# Antibody Fv designs against a Bacillales XRE family transcriptional regulator

Target: MPINGYPKFKSYLVEFGIRQEEVAEILGMSREKLNTILNGRRNADFSMSEIIVLADRFKWSPEDVDRIFFTQNVANMQR

Starting Fv, numbered sequentially along each chain: VH: EVQLQESGAELMKPGASVKISCKATGYDFTKHDMEWIKQRPGHSLEWIGEIVLRIGKLYYNEKVKGKVTFTADASSNTAYMQLSSLTSEDSAVYYCARRRIGLDYWGQGTTLTVSS VL: DIELTQSPATLSVTPGDSVSLSCRASQSVDRLLHWYQQKSHESPRLLIKYINNRASGIPSRFSGSGSGTDFTLSINSVETEDFGVYFCQQSSKMPYTFGGGTKLDIK

Predicted structure:
């Protein structure tokens, strides 16, 4: 789970001009619930079934899914 | 309004090639996937493959390897499917369809008849 | 390839009847199962996406259910406009595949 929601997914949406309301429709959820998940509020996450739906829609490989949903940005971990 | 307009019916001889077009209007052509579906009389729908323009990738059903070629022209919002080395098994209605969530918009179908 | 088996092949009903159409997958397709309607001389139309999510403009008498390998399209109180052929489709694994269809006929 990312520390600050899903910034890589949000970046993907911006890059391809995909509106958050469209993602909410794809997942069958409210725009408010989606916004809570995307911004990491209240420890809200996507379910595995929701991630599968998104991976189908966006043609992500298993490696893409891991990068977007399960890998956190790491700053200065190595010295 | 989203519309997919396919090219007209084709009557072809065995061994020839044909190129079917699908012109998209009413949405951003480069942001959505386009799939091609074959329907022979008395048969179900068969997935031929898809064009994923936003990432520049093409996916073909292995059963059509070497028979089908997809191309697209973003300036005219038109996708193309070329079938080569035609046989009677290629006689069918061919649909283009947009995939956003499911296949939510379909072309009207292009009837291809291959006869000797 | 994932095989989708639809049953029955033909279903004859009177308007007002409620019906259920079956789609069985040869292996799990997770939630990636969709339903289409095709009327005579028309292109298919998306009815249900991801098992149970109605497409825009689809009447509430259509519903979907199921999981994994067994799926059902239900039509509560069939109307005359509903006659045609219904196909399920999986998008879990390429090549994507369709079922053989169930023809809904007037009795």
């Amino acid at each position: 789970m990312p520390i600050n929601g899903y910034p890589k997914f949000k970046s993907y949406l911006v890059e391809f001009g995909i509106r958050q309301e469209e993602v909410a429709e794809i997942l069958g959820m409210s725009r408010e619930k989606l916004n809570t998940i995307l911004n990491g509020r209240r420890n809200a996450d996507f379910s595995m079934s929701e991630i599968i739906v998104l991976a189908d829609r966006f043609k992500w490989s298993p490696e893409d899914v891991d990068r977007i949903f399960f890998t956190q940005n790491v700053a200065n971990m190595q010295r | 309004e989203v519309q997919l307009q396919e090219s007209g019916a084709e009557l072809m001889k065995p061994g020839a090639s044909v190129k079917i077009s699908c012109k998209a209007t009413g949405y951003d052509f480069t942001k959505h996937d386009m799939e091609w579906i074959k329907q022979r009389p008395g048969h179900s729908l068969e997935w031929i493959g898809e064009i994923v323009l936003r990432i520049g990738k093409l996916y073909y059903n292995e059963k059509v390897k070497g028979k089908v070629t997809f191309t697209a022209d973003a300036s005219s919002n038109t996708a193309y499917m070329q079938l080569s080395s035609l046989t009677s098994e290629d006689s069918a209605v061919y649909y283009c369809a947009r995939r956003r969530i499911g296949l939510d918009y379909w072309g009207q179908g292009t009837t291809l008849t291959v006869s000797s | 390839d994932i095989e989708l088996t639809q049953s029955p092949a033909t279903l004859s009903v009177t308007p007002g009847d409620s019906v259920s159409l079956s789609c069985r997958a040869s292996q799990s397709v997770d939630r990636l199962l969709h339903w289409y309607q095709q009327k005579s001389h028309e292109s298919p139309r998306l009815l249900i996406k991801y098992i149970n999510n109605r497409a825009s403009g689809i009447p509430s008498r259509f519903s979907g259910s199921g999981s994994g390998t067994d799926f059902t399209l239900s039509i509560n109180s069939v109307e005359t406009e509903d006659f045609g052929v219904y196909f399920c489709q999986q998008s879990s694994k390429m090549p994507y595949t369709f079922g053989g269809g169930t023809k809904l006929d007037i009795k």

All structures are computed and all binding outcomes are predictions from the modeled interface; nothing is measured.

## The heavy-chain loops

Trial 1. The heavy R54L/light S91Y variant is predicted to bind less strongly than the starting design, which remains the incumbent. In CDR-H2, heavy R54 lies against target F16 and F58 and hydrogen-bonds to Y12 and the F58 backbone. Leucine cannot donate those bonds. Light S91 in CDR-L3 only grazes target D56. The variant has no reliable pose, so neither edit can be singled out.

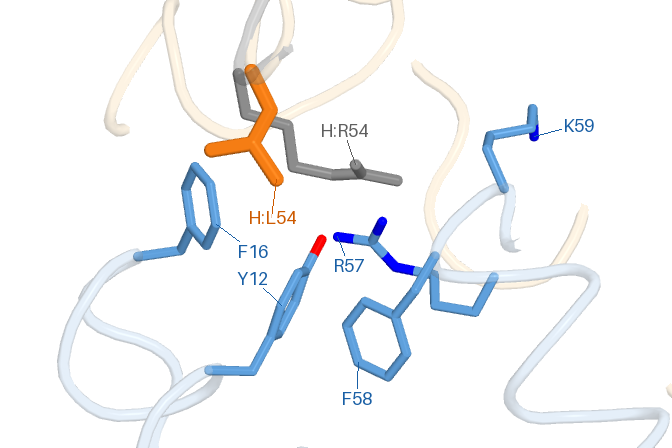
Heavy R54L, overlaid on the earlier pose near target Y12, F16 and F58, with the old side chain gray, the new one orange and target residues blue. Here and below, any dashes link polar atoms that lie close in one sampled model; some don't hold up in repeat predictions, and the text doesn't count them.

Trial 2. With heavy H32M/I101N in place, predicted binding rises sharply, and the variant becomes the incumbent. In CDR-H3, heavy I101 rests on target E25 and I26. Asparagine keeps the I26 contact and adds hydrogen bonds to E25 and the E22 backbone, plausibly a better match for this acidic helix. In CDR-H1, heavy M32 gives up the histidine's bond to target R57 and just brushes F16. Heavy K31, heavy R100 and light R31 gain bonds to the target backbone, while light L32 leaves target D56. The two edits share the credit.

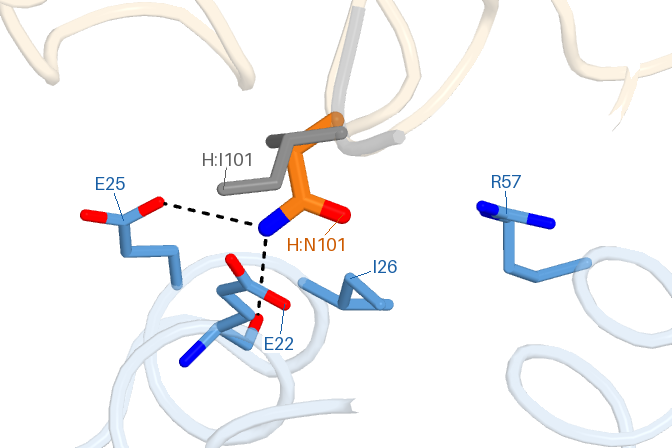
Heavy I101N near target E22, E25 and I26, with the old binder overlaid on the new pose.

Trial 3. Heavy D33E/R99K is evaluated for its effect on binding, and the predicted call is favorable, so both edits carry forward. Heavy E33 keeps the aspartate's salt bridges to target R57 and K59, while heavy K99 sits close to those same positive charges. Heavy I55 gains contact with K59, but light Y96 loses its bond there and light R31 leaves target L27. These contacts do not clearly explain the gain.

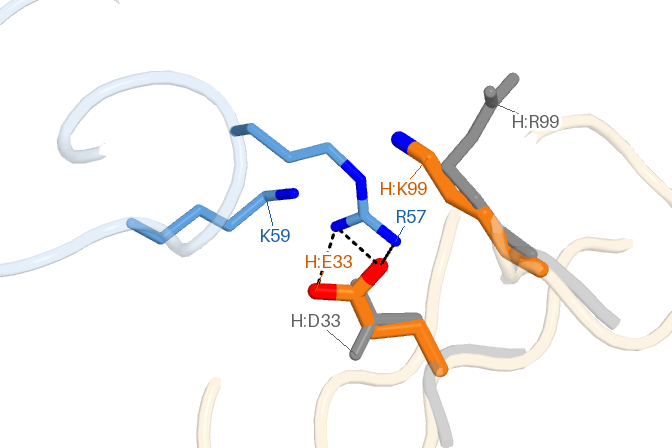
Heavy D33E/R99K beside target R57 and K59.

Trial 4. If heavy I55W/light Y96R is made, the binder is expected to bind far worse, and the incumbent stays. Heavy I55 lies against target K59, which light Y96 touches only lightly. Tryptophan may crowd that lysine and arginine may repel it, but no dependable pose emerges to check either idea.

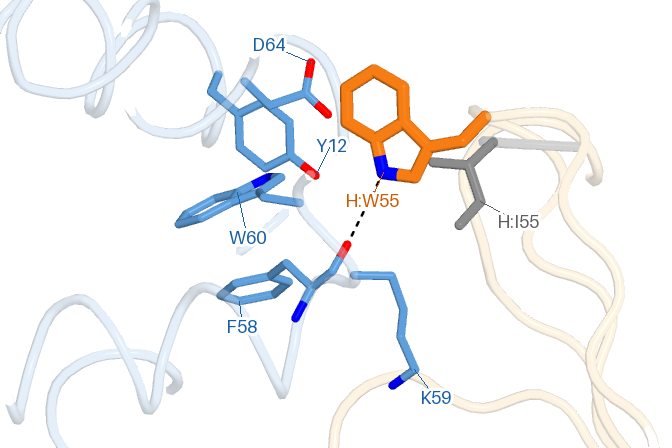
Heavy I55W near target F58, K59 and W60.

## The acidic helix and the aromatic patch

Trial 5. For heavy N101L/light Y50K, predicted binding is much lower, and both edits are dropped. Leucine cannot make heavy N101's hydrogen bonds to target E22 and E25. Lysine removes the CDR-L2 ring that covers target E25 and I26. Nearby acids apparently do not ensure that a positive charge helps, though the pose is too uncertain to say more.

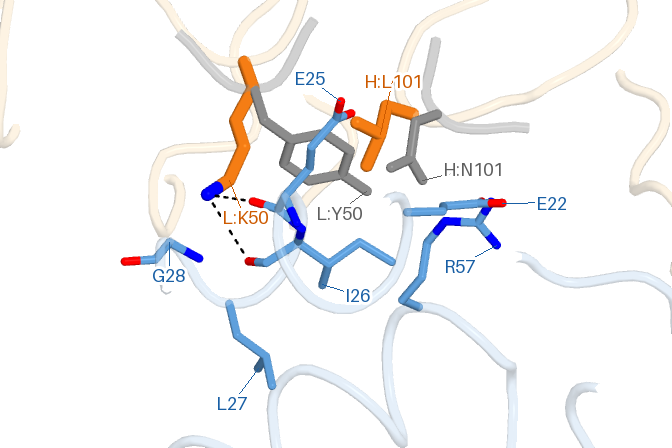
Heavy N101L/light Y50K near target E22, E25 and I26.

Trial 6. Heavy R54K/Y59D — predicted call: far worse, leaving the incumbent in place. Heavy K54 still touches target F16 but loses the bonds to Y12 and the F58 backbone, suggesting that charge alone cannot replace arginine's broad, bond-donating tip. Heavy D59 hardly reaches target K59, where the tyrosine made good contact, and heavy V52 and I55 also lose that lysine. New contacts elsewhere do not compensate.

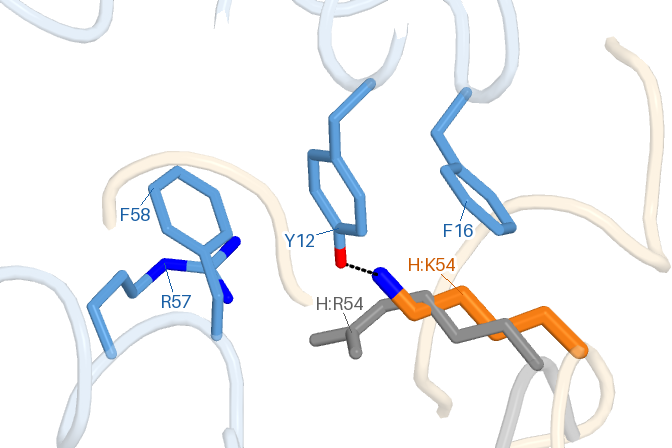
Heavy R54K near target Y12, F16, R57 and F58.

Trial 7. The heavy N101S/L103I plus light D30N/S91D variant is predicted to bind more strongly, and it becomes the incumbent. Heavy S101 gives up the asparagine's hydrogen bonds and simply rests on target E22. Light Y50 now contacts and hydrogen-bonds to E22, perhaps because serine leaves it room. Light N30 settles onto target V53, which the aspartate only skimmed, and light R31 regains target L27. Heavy 103 and light 91 have no stable target contact before or after. No single edit can claim the gain.

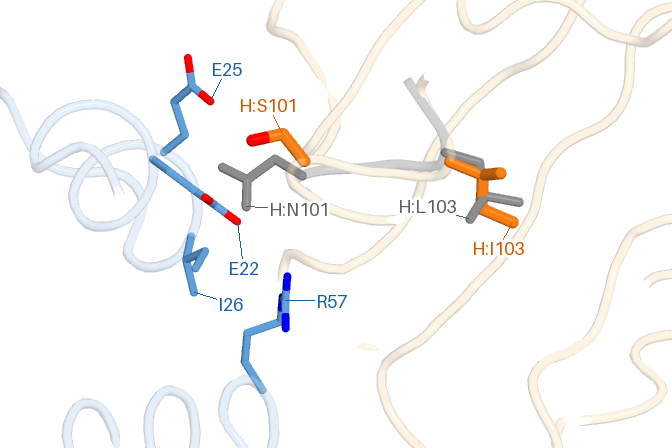
Heavy N101S/L103I, with target E22, E25, I26 and R57.

## The arginines of CDR-H2 and CDR-L1

Trial 8. With heavy R54W/light R31H in place, predicted binding falls steeply, and the incumbent holds. Light R31 hydrogen-bonds to the target E25 backbone and lies along I26, L27 and G28; histidine only grazes target R19. The pose shifts, and heavy W54 lands on target E32, K33 and T36, away from the arginine's aromatic patch. Losing both arginines may leave the original pose without anchors.

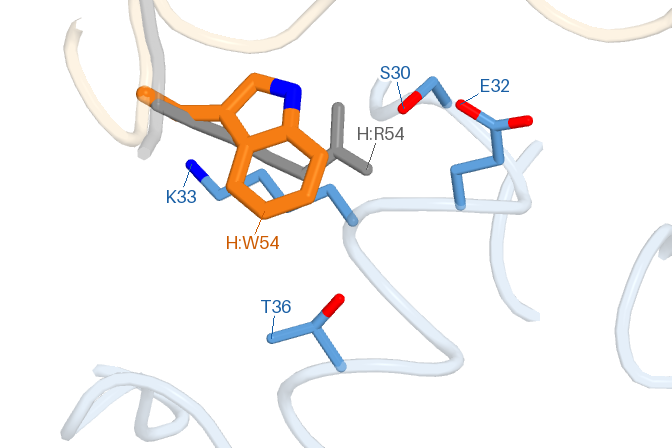
Heavy R54W near target E32, K33 and T36, with the old binder overlaid on the new pose.

Trial 9. Evaluated for binding, heavy R54S/light R31Y draws a strongly unfavorable prediction and is set aside. Heavy S54 keeps only the contact with target F16. Light Y31 covers target L27 and G28 but loses I26 and the E25 backbone bond. Both replacements keep some surface contact without the hydrogen bonds, which suggests those bonds matter.

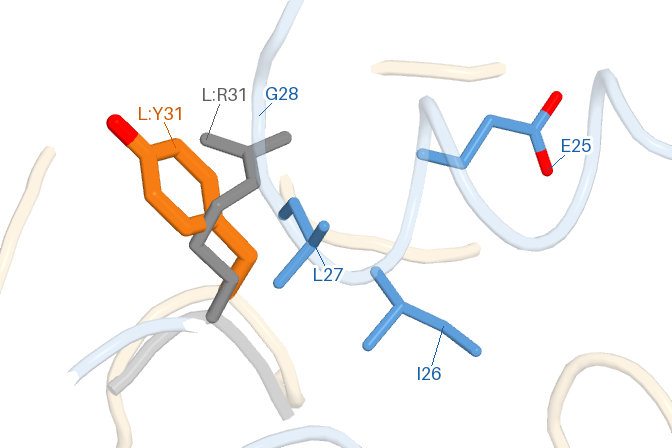
Light R31Y beside target E25, I26, L27 and G28.

## Charges around target E22, E25 and R57

Trial 10. If heavy E33R/K99Y/R100I plus light Y50R is made, the binder is predicted to bind far worse, so the incumbent is kept. Heavy E33R turns a salt-bridge partner of target R57 into a like charge. Heavy R100I removes the side chain that bonds to the target F16 backbone, and light Y50R removes the ring over target E22, E25 and I26. Any relief from neutralizing heavy K99 is hidden, and no trustworthy pose results.

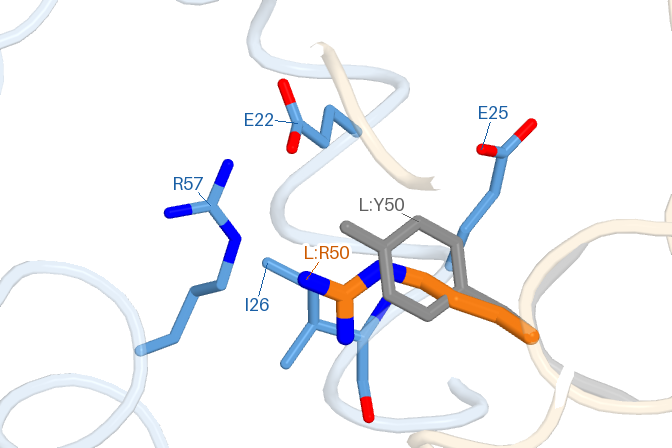
Light Y50R, overlaid on the earlier pose near target E22, E25, I26 and R57.

Trial 11. For heavy K99D/S101H, modeled binding is much lower, and neither edit is kept. Aspartate looks suited to target R57 and K59, yet heavy D99 scarcely touches R57. Heavy H101 hydrogen-bonds to target E22, while light Y50 loses E22 and bonds to R57 instead. Histidine may be displacing the tyrosine. Heavy R100 also ends up near the like charge of target R19.

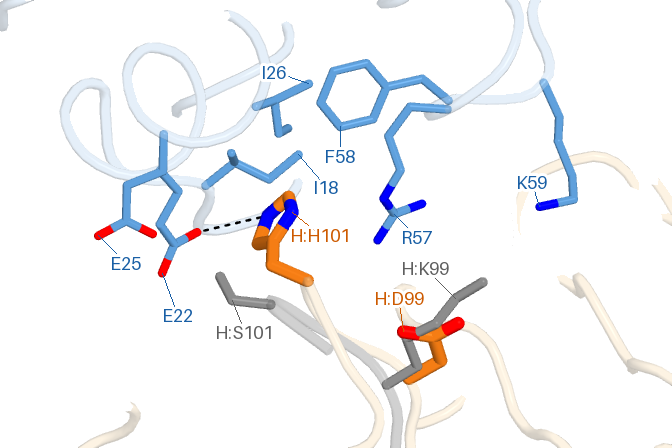
Heavy K99D/S101H near target E22, R57 and K59.

Trial 12. Light L32T/N53D — predicted call: far worse, with the incumbent unchanged. Light D53 rests on target E25 as the asparagine does, but now sets acid against acid, a likely penalty. Light T32 loses the leucine's faint contacts with target I26 and R57. Heavy S101 gains a bond to E25, but light Y50 loses target E22 and light R31 loses L27.

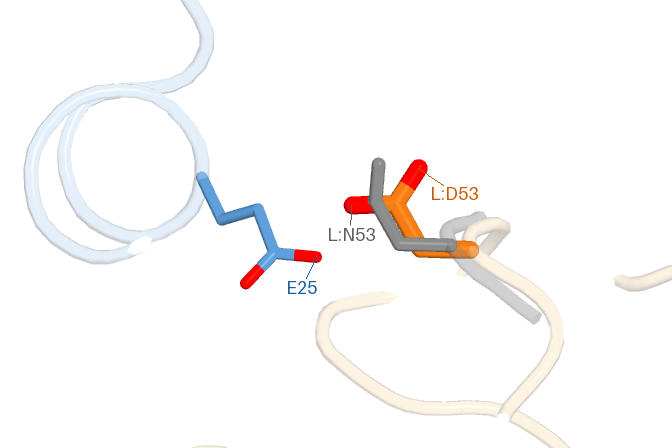
Light N53D beside target E25.

## The CDR1 and CDR2 loops of both chains

Trial 13. The heavy K31G/light L32I variant is expected to bind less strongly and is not adopted. Heavy K31 bonds to the target E15 backbone and lies on F16; glycine, lacking a side chain, retains only a trace of the F16 contact. Light I32 remains marginal, near target R57. Light Y50 also loses its packing against target E22, so the cost may extend beyond the missing lysine.

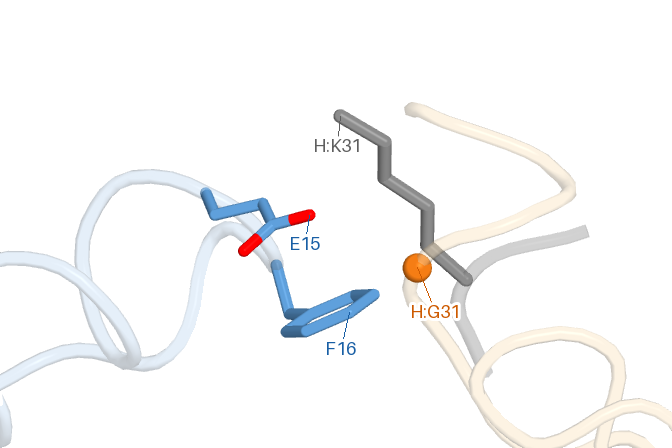
Heavy K31G beside target E15 and F16.

Trial 14. With heavy I55Y/Y59F plus light L32M/Y50F in place, predicted binding falls, and the incumbent stands. Heavy Y55 trades target K59 for contact with W60 and a hydrogen bond to Y12. Heavy F59 stays on K59, and light M32 gains firmer contact with target R57. Light F50 keeps target E25 and I26 but, without a hydroxyl, loses E22. That loss and the weaker cover of K59 may outweigh the additions.

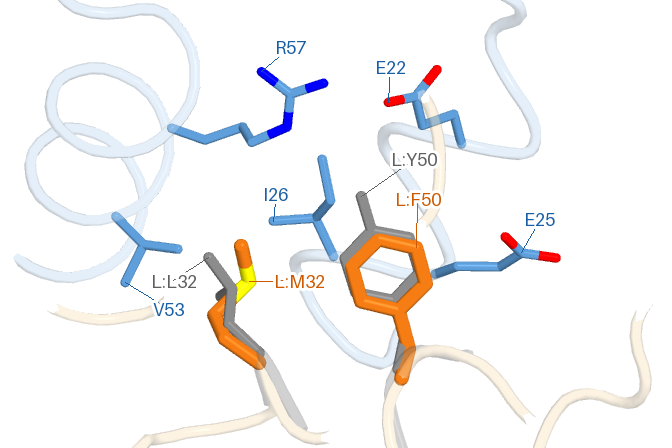
Light L32M/Y50F near target E22, E25, I26 and R57.

Trial 15. Heavy S101N/light Y50F is evaluated for binding, and the predicted call is unfavorable, so it is not kept. Heavy N101 restores its bonds to target E25 and the E22 backbone, but light F50 again loses E22, and light N53 comes off E25. Both Y50F variants fare worse, which points to the hydroxyl, although neither isolates it.

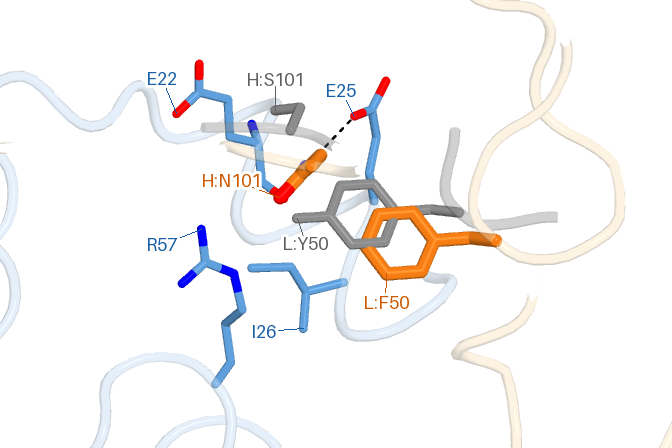
Heavy S101N/light Y50F near target E22, E25 and I26.

## The resulting interface

The best design is that of trial 7, carrying heavy H32M/D33E/R99K/I101S/L103I and light D30N/S91D. It is predicted to bind far better than the start, with moderate confidence in its modeled interface.

Final sequence: VH: EVQLQESGAELMKPGASVKISCKATGYDFTKMEMEWIKQRPGHSLEWIGEIVLRIGKLYYNEKVKGKVTFTADASSNTAYMQLSSLTSEDSAVYYCARKRSGIDYWGQGTTLTVSS VL: DIELTQSPATLSVTPGDSVSLSCRASQSVNRLLHWYQQKSHESPRLLIKYINNRASGIPSRFSGSGSGTDFTLSINSVETEDFGVYFCQQDSKMPYTFGGGTKLDIK

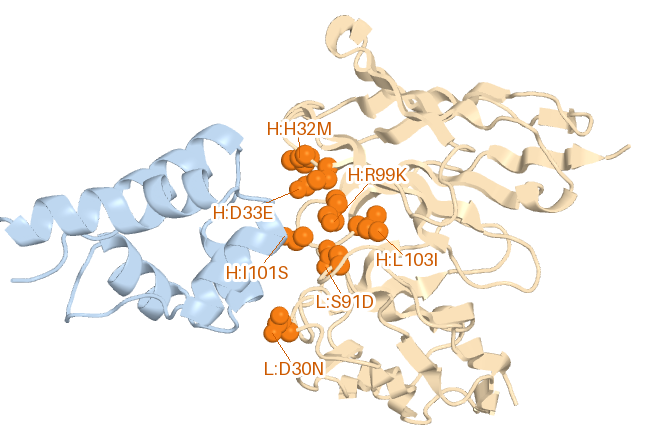
The final complex, with the target pale blue, the binder pale orange and side chains that differ from the start as orange spheres.

Every trial combines edits, so the preferences at single positions are inferences. At target Y12, F16 and F58, the predictions favor arginine at heavy 54, which can both pack and donate hydrogen bonds; variants with leucine, lysine, tryptophan or serine all fare worse. They also favor long donors that reach the target backbone: heavy K31 at E15, heavy R100 at F16 and light R31 at E25.

At target R57 and K59, they favor acids at heavy 33 and 50, with heavy V52, I55 and Y59 lying against K59 and light Y96 bonding to it. Nearby heavy K99 is tolerated despite its charge.

Along target E22, E25 and I26, they favor tyrosine at light 50, a small polar residue at heavy 101, neutral asparagine at light 53 and the salt bridge from light K49 to E25. Light N30 adds contact with target V53.

The predictions argue against an acid facing target E25, added bulk or positive charge at heavy 55 and light 96 beside K59, and large side chains at heavy 101. Above all, they discourage giving up heavy R54 or light Y50, even for a similar residue.